# Designing a minibinder for a PilZ protein

The target is the type IV pilus assembly protein PilZ from Oleidesulfovibrio.

Target sequence: MDDRRRRLRVPARYAVHLEYGGSRNRALTLDLSLRGALCIAHPPLPVGAACRFLLTLAEGYELSVDAEVVRAESDETALRFTAMSPETYAHLRNMVELLAGDADGVEAEETVPFQ

Starting binder: MLLEEFRRRAREFAEAHGLRLRRRVRRRQIGDITEYSVEFISPDGDLVRLVEFLENGKYRLVVYTADGLIIIQ

Modelled complex:
């Protein structure tokens, strides 16, 4: 059975930073969801590494997500998001839903609209 | 912000930018954050969301597009 609350994965090419060991390194997302991201990173981070996923939304406005490397092959690094603030989650959810077009329709249509 | 004020702001925003309603106003609760959102479509077919966040008296109004985020406040 498909998990309707599954983290919608959308192709997304954002320039991001991965913070690990006190260094910020540039990376490029290949896809993005509420549960993680697939990135191209050089060098790839080691499997099991705790890192911070940093995405600039606008000038002076950066989302910060705690993450763990769950797979690293070649130049691809797959991250699982482990923690984020409610505000970060709200932004990420709106971004992912907008890029997907209507992926949140099933869940959101059942929340009660007001008025 | 009251839902009625958000609806008024949304109509003003849509009129100012030539946007048509695509999805009606929706409310979500994310921890202590109350979110009101509405989604529009531009004449070019691009999706745009206007979103209000309210948390412990703090208020933020933002716009999401495929190209990123624009903060309005």
């Amino acid at each position: 059975m498909d998990d309707r609350r599954r983290r919608l994965r959308v192709p997304a090419r954002y320039a991001v930073h991965l913070e690990y060991g006190g260094s910020r390194n540039r990376a490029l997302t290949l896809d993005l969801s509420l549960r993680g991201a697939l990135c191209i990173a050089h060098p790839p981070l080691p499997v099991g590494a705790a890192c911070r996923f940093l995405l600039t939304l606008a000038e002076g406005y950066e989302l910060s997500v705690d993450a763990e490397v769950v797979r690293a092959e070649s130049d691809e690094t797959a991250l699982r998001f482990t923690a984020m603030s409610p505000e970060t989650y709200a932004h990420l959810r709106n971004m992912v839903e907008l890029l997907a077009g209507d992926a949140d329709g099933v869940e959101a249509e059942e929340t009660v609209p007001f008025q | 912000m009251l839902l009625e004020e958000f609806r008024r702001r949304a109509r003003e925003f849509a009129e100012a930018h030539g946007l048509r309603l695509r999805r009606r106003v929706r409310r979500r609760q994310i921890g202590d954050i109350t979110e009101y959102s509405v989604e529009f479509i531009s004449p070019d077919g691009d999706l745009v969301r206007l979103v209000e966040f309210l948390e412990n008296g703090k208020y933020r109004l933002v716009v999401y597009t495929a190209d990123g985020l624009i903060i309005i406040q």

All structures and outcomes here come from computation, so they are predictions rather than measurements of binding.

## Arg26→Lys/Arg28→Gln/Arg49→Glu

Problem: What happens when three arginines on the binder's second and fourth strands change together?

Solution: The variant is predicted to bind far worse than its parent, the starting design. All three arginines formed salt bridges with target Glu97, and now no reliable pose emerges. Removing two positive charges and adding a negative one probably sets the binder against that acidic helix residue.

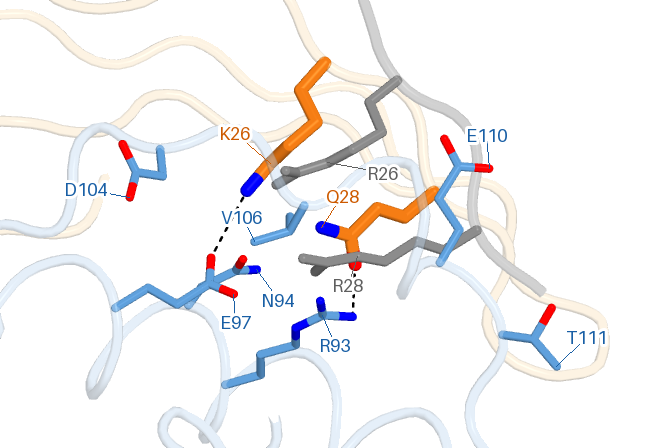
Binder Arg28→Gln and Arg26→Lys near target Arg93, Glu97 and Asp104, with old side chains gray, new ones orange and target residues blue. The close-ups each come from a single predicted structure, whose polar contacts are dashed; the text goes by what most predictions agree on, which may be fewer bonds.

## Arg26→Trp/Ile30→Phe/Arg60→Ile

Problem: How do three large hydrophobic replacements on the strands fare?

Solution: The ranking is essentially unchanged. The pose shifts, Trp26 gives up the salt bridge to target Glu97, and Ile60 loses target Tyr61 and Glu87. Phe30 still rests on target Pro86 and Tyr89. A new hydrogen bond from binder Arg28 to target Asn94 may compensate.

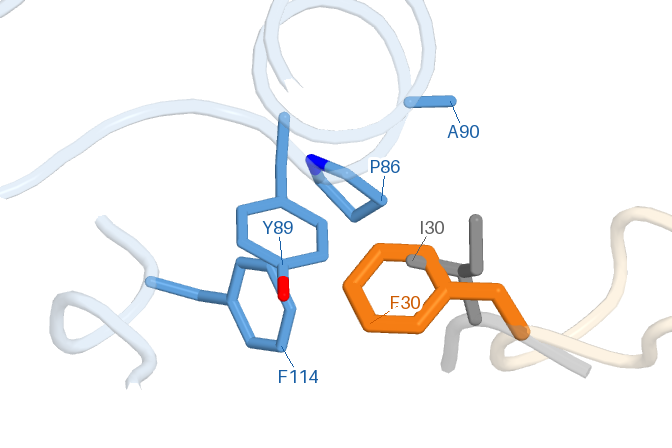
Binder Ile30→Phe with target Pro86, Tyr89 and Ala90.

## Arg28→Leu/Ile33→Phe/Arg49→Ser

Problem: What follows from two uncharged replacements for arginine, plus an aromatic ring on the third strand?

Solution: A much weaker binder is expected. In a shifted pose, Leu28 lies against target Tyr89 and Arg93, and Phe33 adds target Ala90. Neither Leu28 nor the short Ser49 can pair with target Glu97, a loss that probably outweighs the added packing.

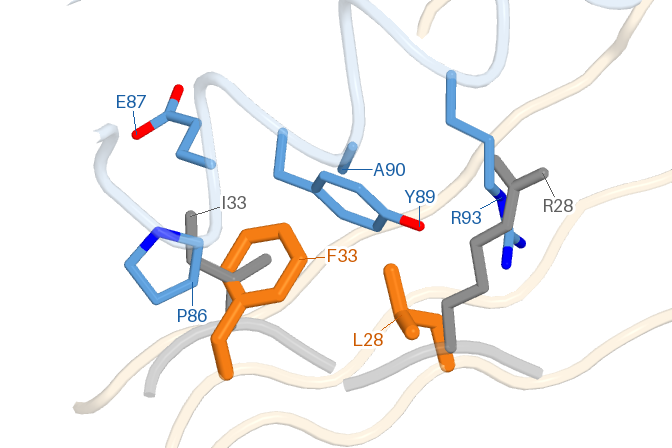
Binder Arg28→Leu and Ile33→Phe near target Pro86, Tyr89 and Arg93, with the old binder overlaid on the new pose.

## Glu35→Lys/Arg49→Glu/Leu69→Ile

Problem: Can neighboring strands trade charges while a sixth-strand leucine becomes isoleucine?

Solution: This combination ranks far lower. Binder Glu35 and Arg49 both hydrogen-bonded to target Asn94, and Leu69 lay against target Leu57 and Tyr61. With no dependable pose, the new contacts are unknown, but repulsion between Glu49 and target Glu97 is plausible.

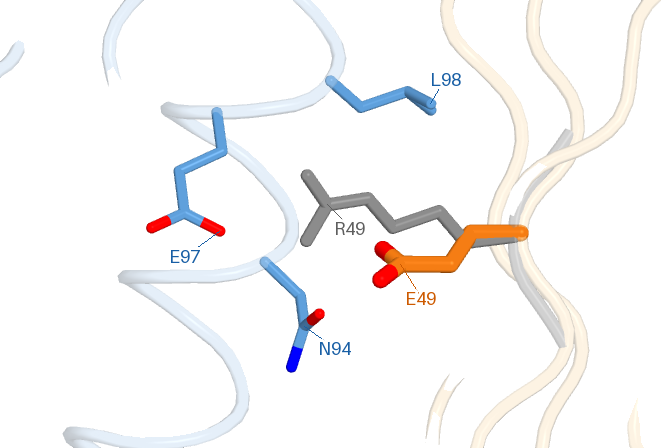
Binder Arg49→Glu, overlaid on the parent's pose, near target Asn94, Glu97 and Leu98.

## Arg24→Gln/Leu47→Phe/Val48→Ala

Problem: What if a loop loses a charge while adjacent fourth-strand residues grow and shrink?

Solution: Predicted binding stays about level. Phe47 covers target Leu98 and Gly101 as leucine did, and Ala48 grazes target Leu98 as valine did. Gln24 loses only a faint touch on target Glu109. The main contacts apparently tolerate these size changes.

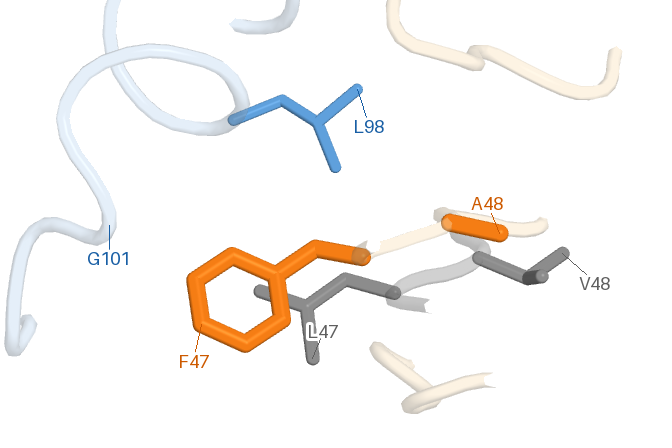
Binder Leu47→Phe and Val48→Ala with target Leu98 and Gly101.

## Arg22→Tyr/Arg49→His/Gly68→Ala

Problem: How does the binder respond when two strand arginines become rings and a glycine gains a methyl group?

Solution: The substitutions are predicted to weaken binding greatly. Tyr22 trades a hydrogen bond to the backbone of target Gly101 for packing on target Val106, and Ala68 meets target Tyr14. His49 still touches target Glu97 and Leu98 but loses the salt bridge and the hydrogen bond to target Asn94. Shorter and mostly neutral, histidine seems a poor substitute here.

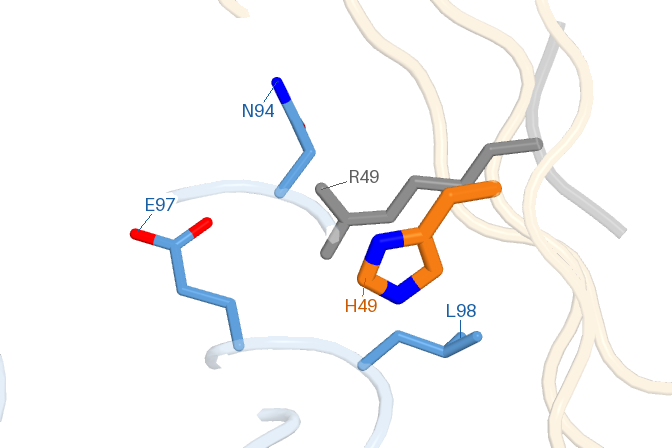
Binder Arg49→His with target Asn94, Glu97 and Leu98.

## Leu47→Ile/Glu55→Thr/Asp67→Arg

Problem: What comes of replacing two acidic residues and moving a branch point on the fourth strand?

Solution: The variant is predicted to bind better and becomes the parent. Ile47 keeps target Leu98 but leaves Gly101, and neither Thr55 nor Arg67 makes a steady contact. Binder Ile72 gains target Leu57, while binder Arg22 and Arg60 each lose a polar interaction. These contacts do not clearly explain the gain, though added positive charge may suit the acidic target.

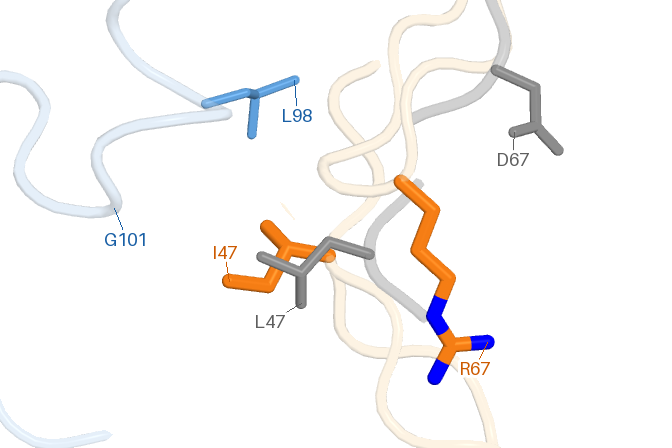
Binder Leu47→Ile and Asp67→Arg, with target Leu98 and Gly101.

## Arg7→Tyr/Glu35→Leu/Ile47→Met

Problem: Where does a less charged variant, altered in the helix and two strands, rank?

Solution: It ranks lower. Leu35 exchanges the hydrogen bond to target Asn94 for packing on target Ala90, and the pose shifts. Met47 reaches target Leu98 and Gly101, while Tyr7 stays clear. Both replacements of binder Glu35 accompany losses, suggesting that its polar contact is useful.

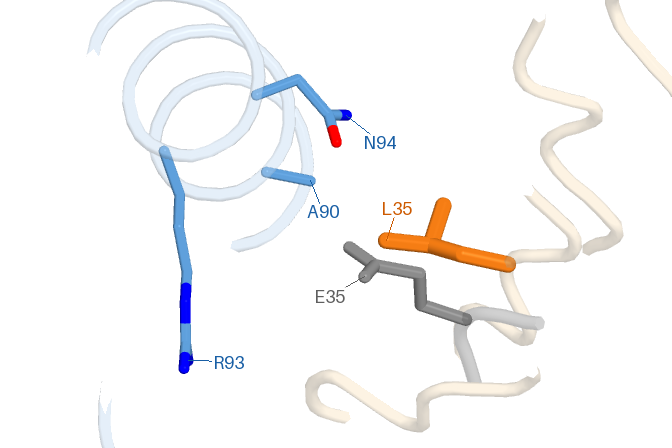
Binder Glu35→Leu with target Ala90, Arg93 and Asn94.

## Arg28→His/Arg60→Ile/Ala66→Val

Problem: What is the effect of replacing two strand arginines and enlarging a loop alanine?

Solution: Binding is predicted to weaken. His28 stays against target Arg93 but loses the salt bridge to Glu97. Ile60 leaves target Tyr61, and Val66 settles on target Leu98. Since Ile60 appeared earlier in a neutral variant, position 28 is the likelier cause.

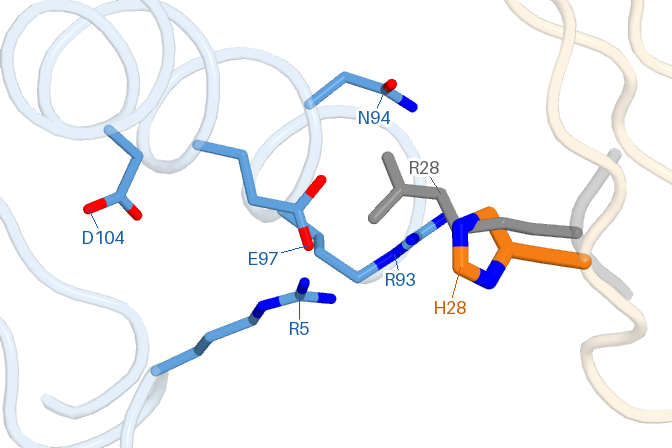
Binder Arg28→His near target Arg93, Glu97 and Asp104.

## Arg28→Asp/Val62→His/Gly68→Phe

Problem: How does a second-strand charge reversal fare alongside rings on the fifth and sixth strands?

Solution: The variant is predicted to bind much worse. Asp28 turns a like-charge encounter with target Arg93 into a salt bridge, but abandons target Glu97. His62 meets target His91, and Phe68 finds no stable partner. Pairing with Glu97 may matter more than relieving that repulsion, although losing glycine's flexibility could also contribute.

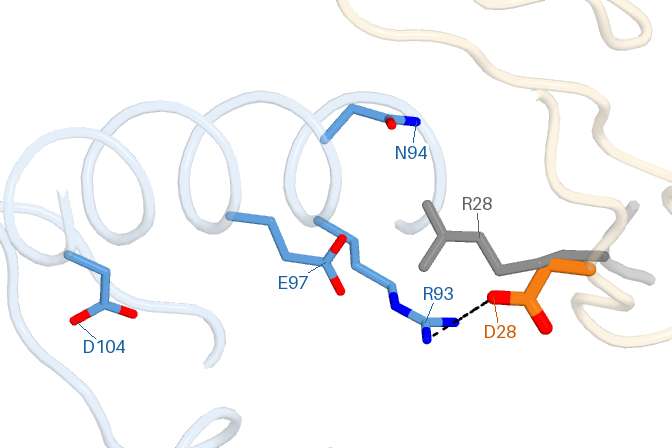
Binder Arg28→Asp near target Arg93, Glu97 and Asp104.

## Arg24→Pro/Val25→Ile/Ile70→Val

Problem: What happens when a loop gains proline and isoleucine while a sixth-strand side chain shortens?

Solution: A stronger binder is expected, and all three substitutions carry forward. Val70 touches target Leu57 as well as Met95, and the backbone of binder Gly68 gains a hydrogen bond to target Tyr14. The smaller side chain may let this strand sit closer. Pro24 and Ile25 make no steady contact here, but could help by shaping their loop.

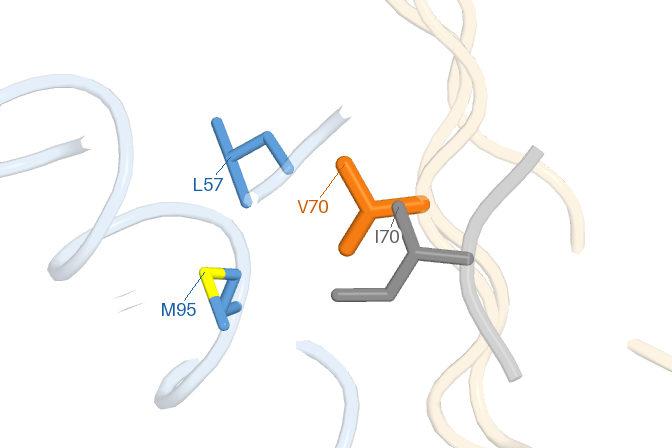
Binder Ile70→Val with target Leu57 and Met95.

## Ile30→Leu/Ile41→Ala/Arg67→Leu

Problem: What if two strand isoleucines change and a loop arginine turns hydrophobic?

Solution: This variant is predicted to bind worse. Leu30 keeps target Pro86 and Ala90 but swaps Arg93 for Tyr89. Ala41 makes no contact, and Leu67 only brushes target Tyr14. Binder Gly68 loses its hydrogen bond and Val70 loses target Met95, so a less snug sixth strand may be responsible.

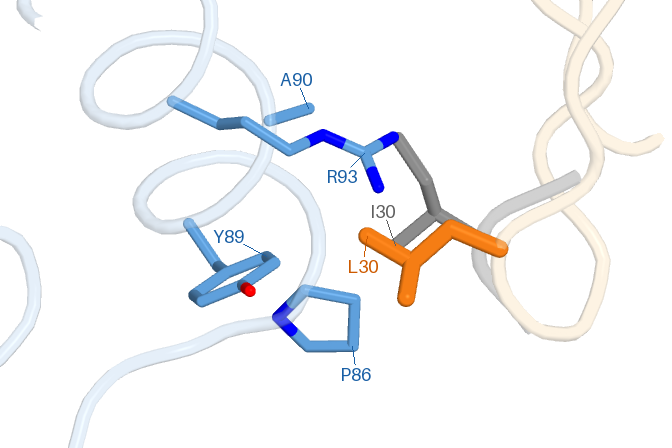
Binder Ile30→Leu near target Pro86, Tyr89, Ala90 and Arg93, with the old binder overlaid on the new pose.

## Ile33→Val/Pro43→Asp/Tyr64→Phe

Problem: What follows from trimming two strand side chains and making a loop acidic?

Solution: No clear change in binding is predicted. Val33 retains target Pro86 and Glu87, and Asp43 stays off the target. Phe64 loses the hydrogen bond to target His91 but still lies against His91, Asn94, Met95 and Leu98. The ring appears to matter more than the hydroxyl.

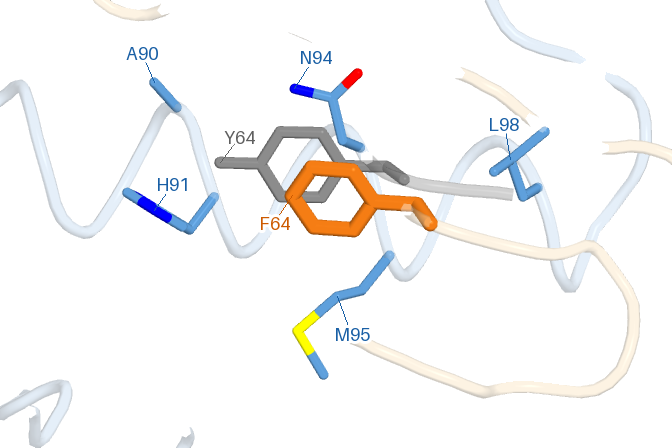
Binder Tyr64→Phe with target His91, Asn94, Met95 and Leu98.

## Arg22→Lys/Arg60→Glu/Arg67→Leu

Problem: How do basic, acidic and hydrophobic replacements for three arginines combine?

Solution: Together they rank far lower. Glu60 keeps the hydrogen bond and packing with target Tyr61, while Lys22 and Leu67 only skim the target. Elsewhere, binder Ile72 loses target Leu57 and Ala58, and binder Arg49 loses target Leu98. Reduced positive charge may underlie this, but the local contacts explain little.

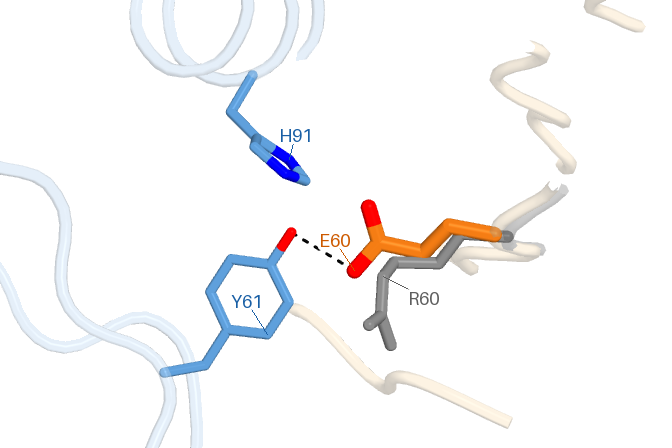
Binder Arg60→Glu near target Tyr61 and His91, with the old binder overlaid on the new pose.

## Pro43→Arg/Tyr64→Phe/Ile72→Leu

Problem: What does phenylalanine at 64 do alongside a loop arginine and a leucine near the binder's end?

Solution: The set is predicted to weaken binding sharply. Ile72 rested on target Leu57 and Ala58, whereas Leu72 makes no lasting contact. Phe64 loses target Leu98 and the hydrogen bond to His91, and Arg43 touches nothing. Because Phe64 was tolerated before, suspicion falls on Leu72, which lacks isoleucine's strand-favoring branch, though Arg43 is not excluded.

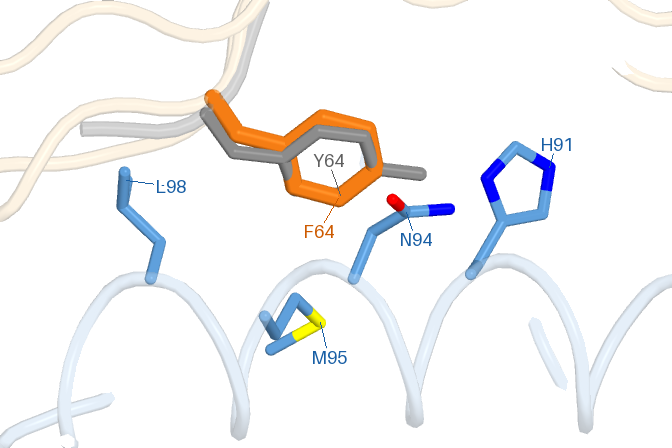
Binder Tyr64→Phe near target His91, Asn94, Met95 and Leu98, with the old binder overlaid on the new pose.

## Leu2→Pro/Glu39→Asp/Ala66→Ser

Problem: What results from a proline at the helix's start, a shorter strand acid and a loop hydroxyl?

Solution: The variant ranks higher and becomes the parent. Pro2 and Asp39 have no steady target partner, and Ser66 grazes target Leu98 and Leu99 as alanine did. Binder Ile47 regains target Gly101, but so small a change leaves the improvement largely unexplained.

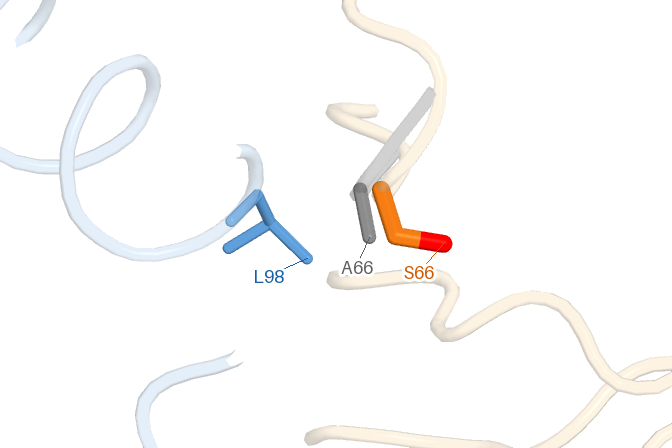
Binder Ala66→Ser beside target Leu98.

## Arg22→Ile/Arg49→His/Val51→Ile

Problem: How does histidine at 49 fare with new isoleucines on the first and fourth strands?

Solution: It is expected to be a far weaker binder. Ile51 gains packing on target Asn94, and Ile22 loses only glancing contacts. His49 keeps target Leu98 but forfeits the bonds to Asn94 and Glu97. Every variant replacing binder Arg49 falls steeply, which strongly implicates it, although it never changes alone.

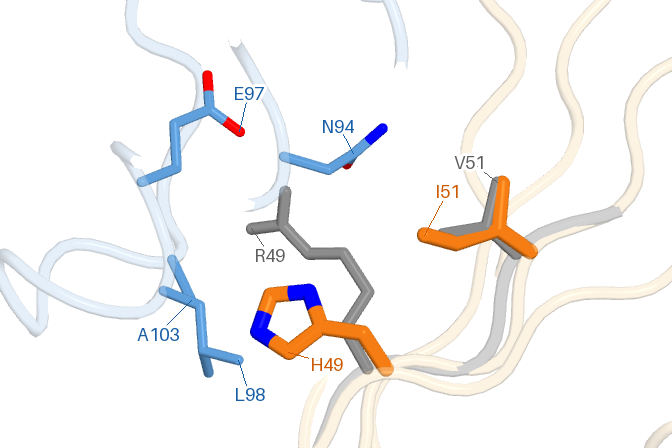
Binder Arg49→His and Val51→Ile near target Asn94, Glu97 and Leu98.

## The final design

The best design carries Leu2→Pro/Arg24→Pro/Val25→Ile/Glu39→Asp/Leu47→Ile/Glu55→Thr/Ala66→Ser/Asp67→Arg/Ile70→Val. It is predicted to bind far better than the start, with a confidently modelled interface.

Final binder: MPLEEFRRRAREFAEAHGLRLRRPIRRRQIGDITEYSVDFISPDGDIVRLVEFLTNGKYRLVVYTSRGLVIIQ

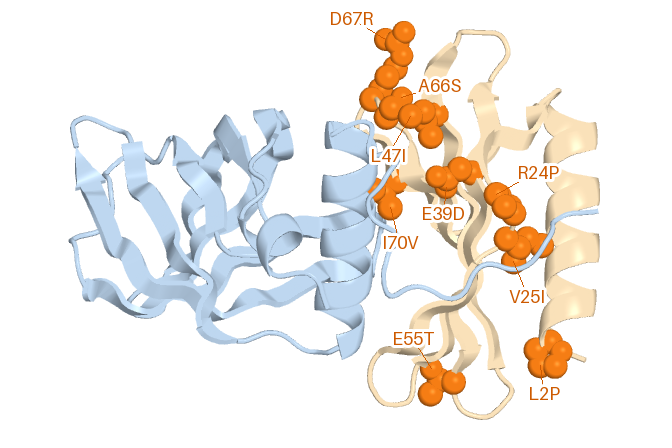
The whole final complex, with the target pale blue, the binder pale orange and side chains that differ from the start as orange spheres.

## What this target wants

The predictions favor a binder sheet laid across the target's helical residues Pro86 to Leu99. Long, positive side chains at binder positions 28 and 49 reach target Glu97 and Asn94, and binder Glu35 also hydrogen-bonds to Asn94.

Around this polar center, the models favor hydrophobic packing: binder positions 30 and 33 near target Pro86, position 47 on target Leu98, and aromatic rings at 53 and 64 beside target His91. Binder Val70 and Ile72 cover target Leu57, while Gly68 bonds through its backbone to target Tyr14.

In the final model, binder Ile25 and Arg27 also form backbone hydrogen bonds with Val112 and Glu110 in the target's tail, and the binder's helix meets the tail's end. No single substitution accounts for this.

The predictions argue against shortening, neutralizing or reversing binder Arg28 and Arg49. More tentatively, they discourage replacing binder Glu35, Arg67, Gly68 or Ile72. Extra packing does not appear to repay the loss of the central salt bridges.